Nanobody variants against a putative HTH3-type transcriptional regulator from Corynebacterium

The starting design was a 125-residue nanobody set against several helices and the adjoining loops of its target, a putative HTH3-type transcriptional regulator from Corynebacterium. All structures and binding outcomes were predictions, with no experimental support.

Target sequence: MQSPPPDLDWKTYGSALAHRIRLLRVDADMTQEELGQRAGMSRNQVQNFERGHGTGKNGRVLNPTMEKIYQLAYALNVPPAVLLPDVGRKVQPRSSSAEDPPTLEEIQNVDIVWSHAVVRDSESEDAQA

Starting nanobody: QVQLQESGGGLVQPGSSLRLSCAASGFSFRFSNMHWVRQAPGKGPEWVSIIRSFDGSTNYATSVKGRFSISRDNPSKTLYLQMNSLRPEDSAVYYCARGKPFDDDPERLFEPKYRGQGTQVTVSS

Residues were numbered sequentially along each chain, not by an antibody scheme. In the binder's CDR1, F31 lay among target L24, V78, V82, I107 and Q108, while S28, F29 and R30 formed hydrogen bonds to target D27 or Q108. F54 of CDR2 rested on target P79, and framework K77 paired with target E105. CDR3 presented R98, K100 and K113 to the acidic target residues D27, E34 and D29, respectively, with binder Y114 also bonding to D29. Nearby, binder P101 and F102 covered a surface that included target M30, R38 and A75.

The first candidate, S28A, had improved predicted binding. Serine had hydrogen-bonded to target D27 through both backbone and side chain. Alanine kept the backbone bond and the contact with target Q108, and added packing against target L104, suggesting that a small nonpolar group suited the site better than a hydroxyl. This variant became the parent sequence, the basis for further mutation and comparison.

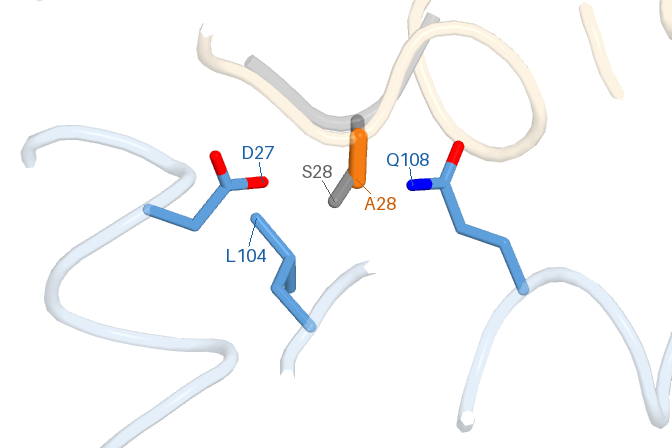
S28A beside target D27, L104 and Q108, with the old side chain gray, the new one orange and target residues blue. Dashes in these pictures mark polar contacts in a single prediction; only those that persist from model to model count as bonds in the text.

Given A28N, the binder was expected to fall short of the parent sequence. Asparagine lost the backbone bond to target D27 and only grazed L104 and Q108, while binder F31 lost contact with target L24. The larger, polar amide probably fitted poorly where a methyl group had sufficed.

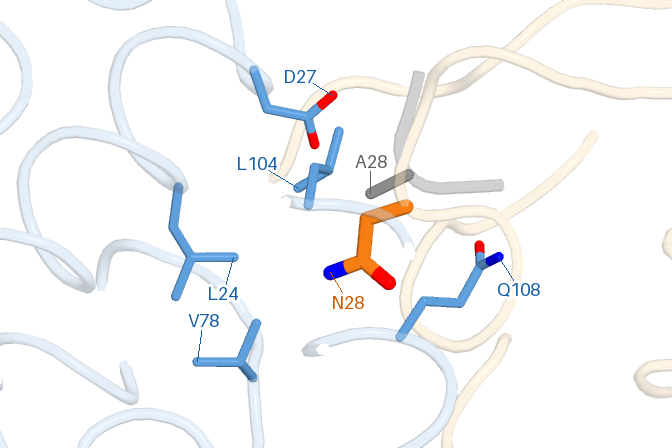
A28N with target L24, D27, V78, L104 and Q108.

Carrying F29Q, the nanobody was modelled to bind worse than the parent sequence. The backbone bond from position 29 to target Q108 disappeared. New hydrogen bonds formed to target E105, Q108 and V110, but binder A28, R30 and F31 each lost an existing interaction. Since phenylalanine had engaged the target only through its backbone, its ring may have served to hold CDR1 in shape.

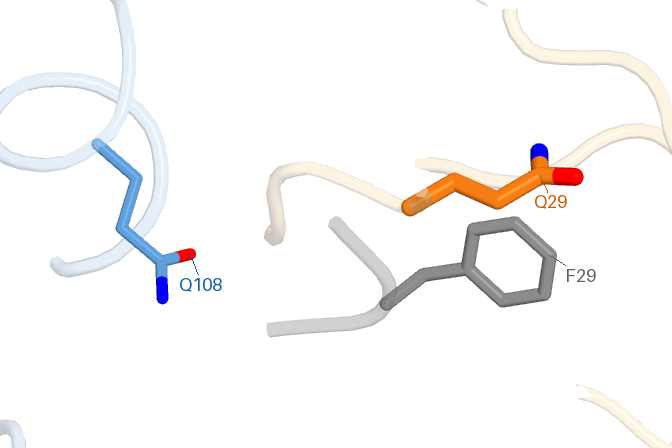
F29Q with target Q108.

In the computational screen, K113I was predicted to weaken binding. Lysine had formed a salt bridge with target D29, which the uncharged isoleucine scarcely reached, and binder K100 also stopped packing against that aspartate.

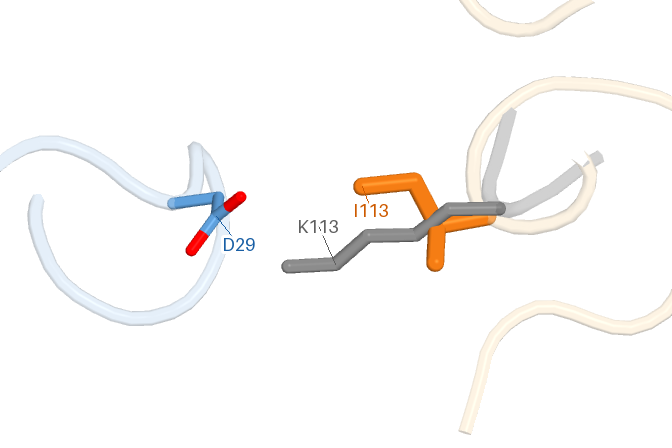
K113I near target D29, with the old binder laid onto the new pose.

Predicted binding by the K113N candidate trailed that of the parent sequence. Asparagine gave up the salt bridge to target D29 and made no lasting contact in its place. Polarity alone apparently could not replace the charge and reach of lysine.

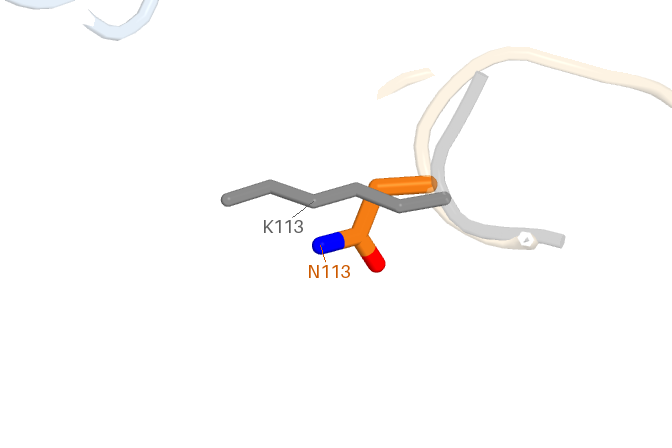
K113N with the old binder laid onto the new pose and no target residue close enough to draw.

The F102G mutation seemed to help binding in the model. Phenylalanine had lain against target R38, Y74 and A75, with a backbone bond to R38, whereas glycine only brushed R38. The pose shifted, and binder K100 moved its packing from target D29 to M30. The lost contacts did not explain the gain, although a smaller, more flexible residue may have let CDR3 settle better. F102G joined S28A in the parent sequence.

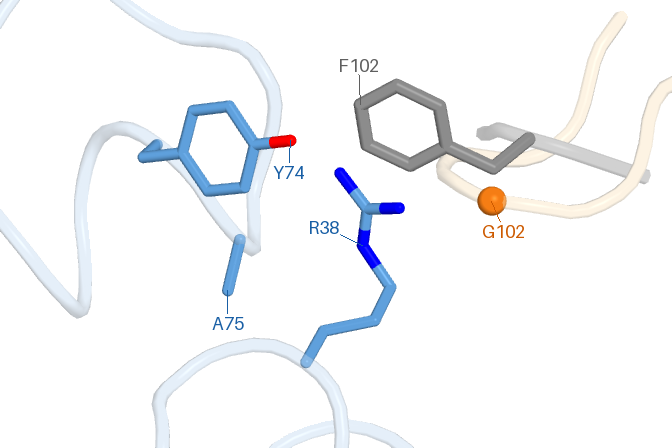
F102G with target R38, Y74 and A75.

The K113H candidate was severely impaired in predicted binding and could not be placed reliably on the target. Histidine is shorter than lysine and mostly neutral at physiological pH, so it probably could not sustain the salt bridge to target D29. Why the penalty was larger than for isoleucine or asparagine, tested on an earlier parent sequence, was unclear.

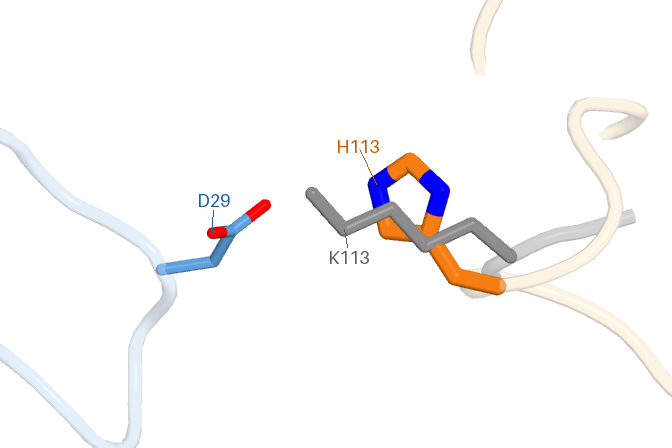
K113H near target D29, with the variant laid onto the earlier design's pose.

With S53H and P101D together, the binder was expected to fall far short of the parent sequence. Histidine packed against and hydrogen-bonded to target N77, which serine had hardly reached. Aspartate exchanged the proline's contacts with target A28, M30 and N77 for a salt bridge to R38. The pose shifted, and binder K100 left target M30. Loss of the proline's packing was a plausible cause, but neither mutation was tested alone.

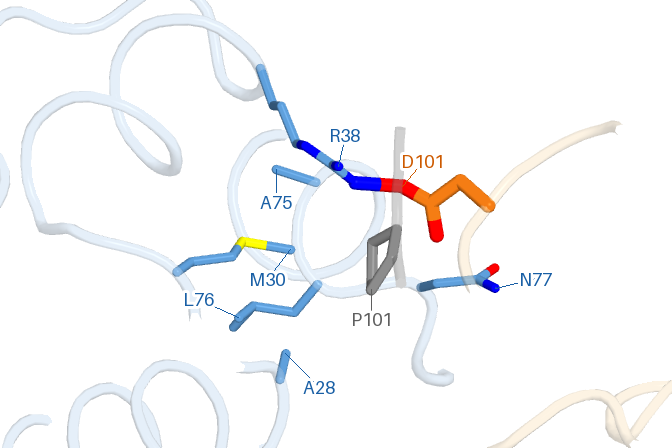
P101D with target A28, M30, R38, A75, L76 and N77.

Carrying F31L, the nanobody was predicted to bind far worse than the parent sequence, and no dependable binding arrangement emerged. Phenylalanine had occupied the largely hydrophobic patch of target L24, V78, V82, I107 and Q108. Leucine is also nonpolar, so the result suggested a need for the size and flat shape of the ring.

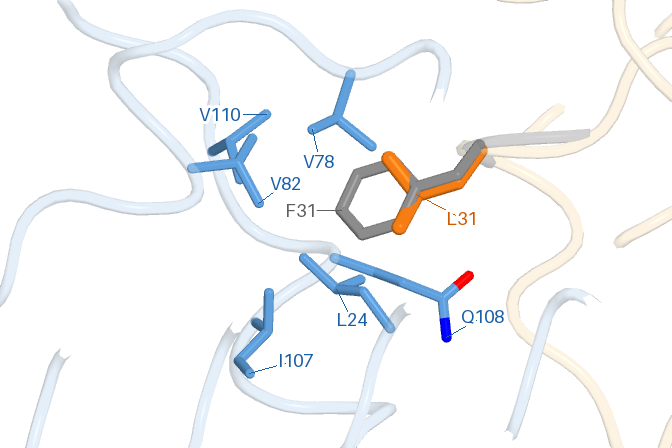
F31L laid onto the earlier design's pose, with target L24, V78, V82, I107, Q108 and V110.

The combination of A28N and R30N was predicted to weaken binding greatly, leaving the binder's position uncertain. In the parent sequence, binder A28 contacted target D27, L104 and Q108, while R30 engaged target Q108 and formed a salt bridge with D121. A28N had already been unfavorable alone. Removing the arginine may have added to the cost, but its share could not be separated.

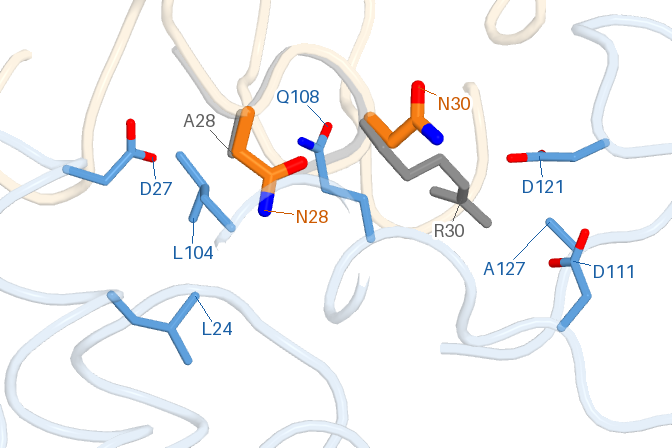
A28N and R30N laid onto the earlier design's pose, with target residues including D27, L104, Q108 and D121.

Computed binding by the K100N candidate lagged far behind that of the parent sequence, and its pose was unresolved. Lysine had bonded to the backbone of target D29, lain against M30 and paired with E34. A short, neutral asparagine was unlikely to do all of these at once.

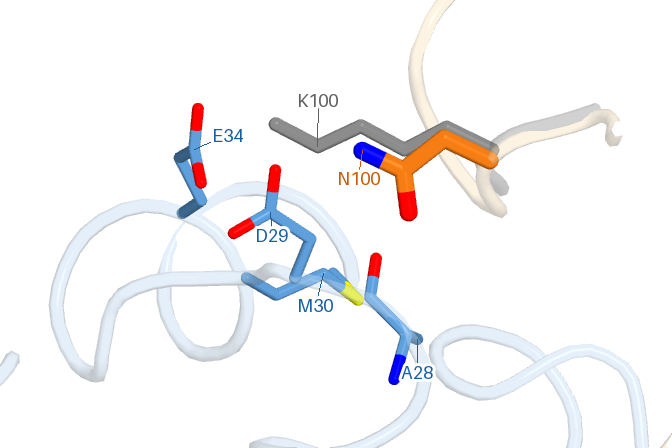
K100N laid onto the earlier design's pose, with target A28, D29, M30 and E34.

The G102A mutation appeared to hurt predicted binding. Alanine regained packing against target R38, but the binder shifted and its K100 lost contact with target M30. That contact had also been absent with phenylalanine at 102, suggesting that glycine permitted a loop placement that even a methyl group disturbed.

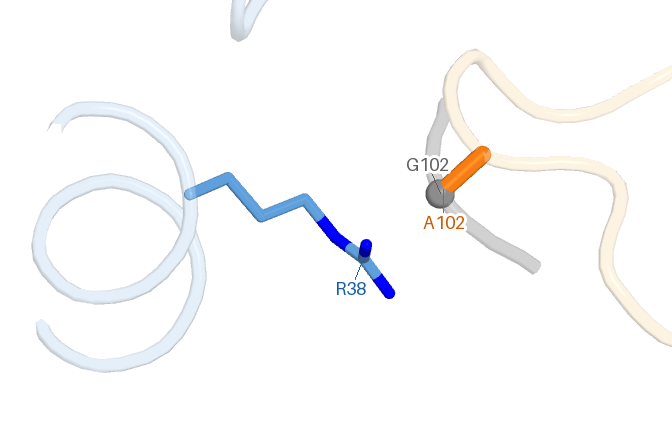
G102A with target R38.

The candidate combining R30I and K100V had impaired modelled binding. Isoleucine preserved the backbone bond and packing at target Q108 but lost the salt bridge to D121. In a shifted pose, valine merely skimmed target A28 and made none of the lysine's contacts with D29, M30 and E34. Each mutation removed a charge pair, and either could have contributed.

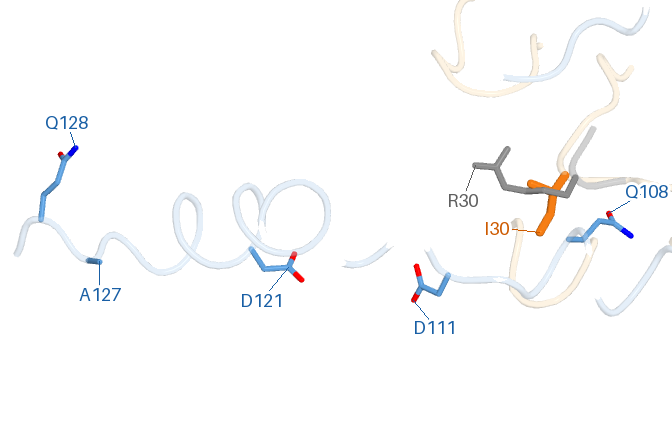
R30I with target Q108, D111, D121, A127 and Q128.

Given S53Y, the binder was expected to roughly equal the parent sequence. Unlike serine, tyrosine bonded to the backbone of target N77 and packed against N77 and P79. As the pose moved, binder F31 traded target L24 for P79, and binder F54 lost target V78 and P79. Gains and losses seemingly cancelled, and the mutation was not retained.

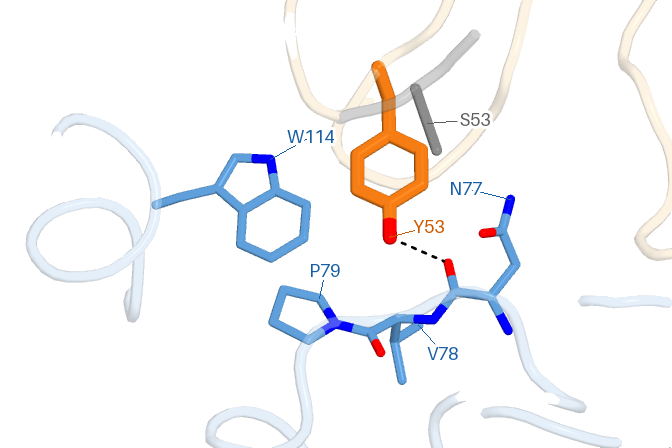
S53Y with target N77, V78, P79 and W114.

Carrying K100F and K113N, the nanobody was modelled to bind far worse than the parent sequence and had no trustworthy placement. The pair removed the lysines that had bridged to target E34 and D29, so the outcome was consistent with a need for positive charge opposite this acidic surface.

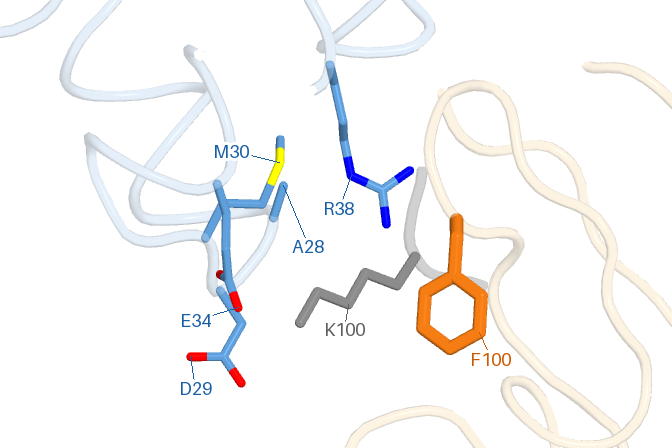
K100F with target A28, D29, M30, E34 and R38.

In the screen, P101A was predicted to weaken binding. The pose changed, and a backbone bond to target R38 replaced the proline's packing against target A28, M30 and N77. The proline ring probably supplied both a fitted nonpolar surface and a restraint on the loop.

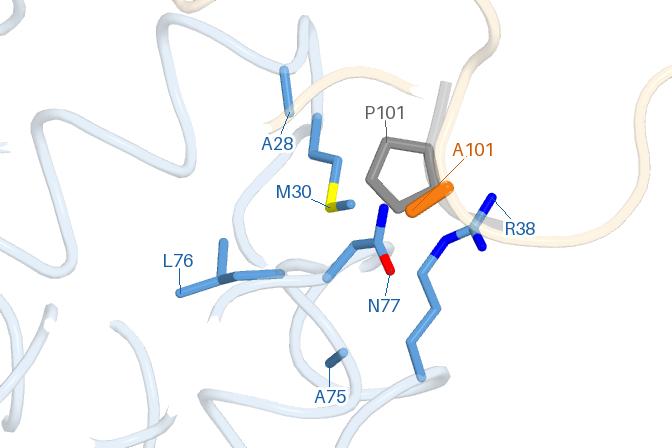
P101A with target A28, M30, R38, A75, L76 and N77.

Predicted binding by the candidate with N33D and F54I surpassed that of the parent sequence. Aspartate formed a hydrogen bond to target N77, which asparagine had only approached. Isoleucine packed against target N77 and V78, where phenylalanine had met V78 and P79, and the pose shifted. Closer engagement of N77 may have accounted for the gain, though neither mutation could be credited individually. Both entered the parent sequence.

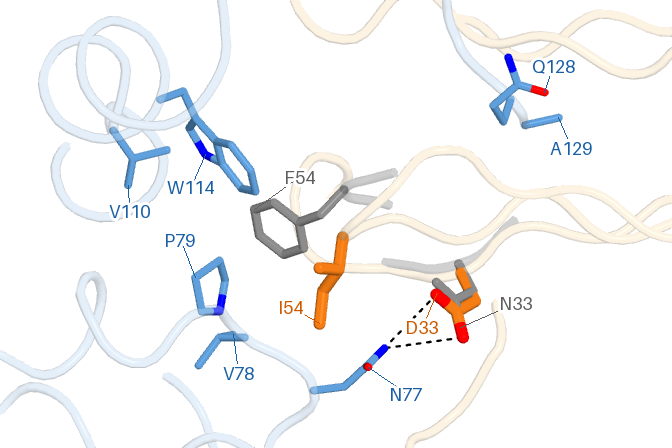
N33D and F54I with target residues including N77, V78 and P79.

The P101W mutation seemed to hurt modelled binding badly. Proline in this parent sequence touched target A28, M30, R38 and N77. Tryptophan retained M30 and R38 and added a backbone bond to R38, but binder K100 lost its hydrogen bond to target D29 and its packing against M30. The bulky indole probably displaced the neighboring lysine.

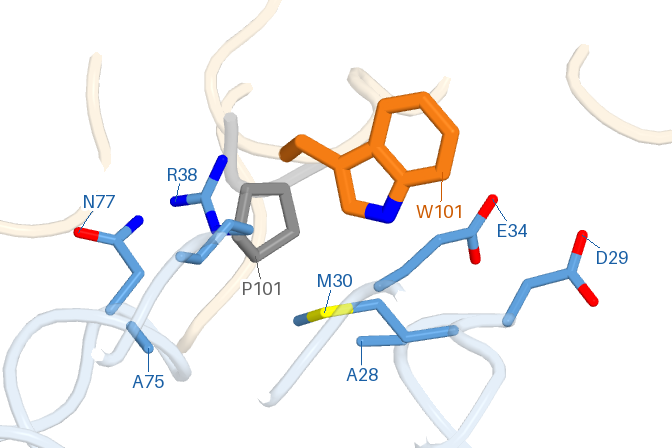
P101W with target A28, D29, M30, E34, R38, A75 and N77.

The best design overall carried S28A, N33D, F54I and F102G. It was predicted to bind far better than the starting nanobody, with a confidently modelled interface.

Final nanobody: QVQLQESGGGLVQPGSSLRLSCAASGFAFRFSDMHWVRQAPGKGPEWVSIIRSIDGSTNYATSVKGRFSISRDNPSKTLYLQMNSLRPEDSAVYYCARGKPGDDDPERLFEPKYRGQGTQVTVSS

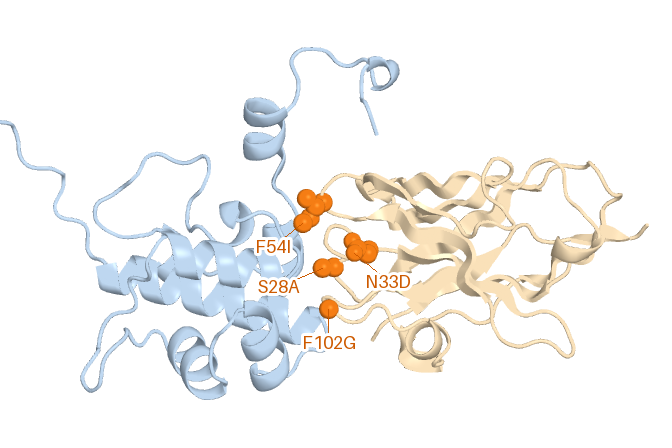
The final complex, with the target pale blue, the binder pale orange and side chains that differ from the start as orange spheres.

Taken together, the predictions favored a binder with an aromatic anchor in CDR1 and positive charge in CDR3. F31 filled the hydrophobic patch around target L24, V78, V82 and I107, while the long side chains of K100 and K113 reached target E34 and D29. Binder R30 stayed against target Q108. Binder K77, R98 and Y114 kept their polar contacts with target E105, D27 and D29, but were never varied.

Around these anchors, the predictions favored a small nonpolar residue at binder position 28, proline at 101, glycine at 102, and D33 together with I54 against target N77. They argued against shrinking F31, replacing F29 with glutamine, placing an amide at 28, removing the charge at 100 or 113, or giving up P101 or G102 to gain contact with target R38.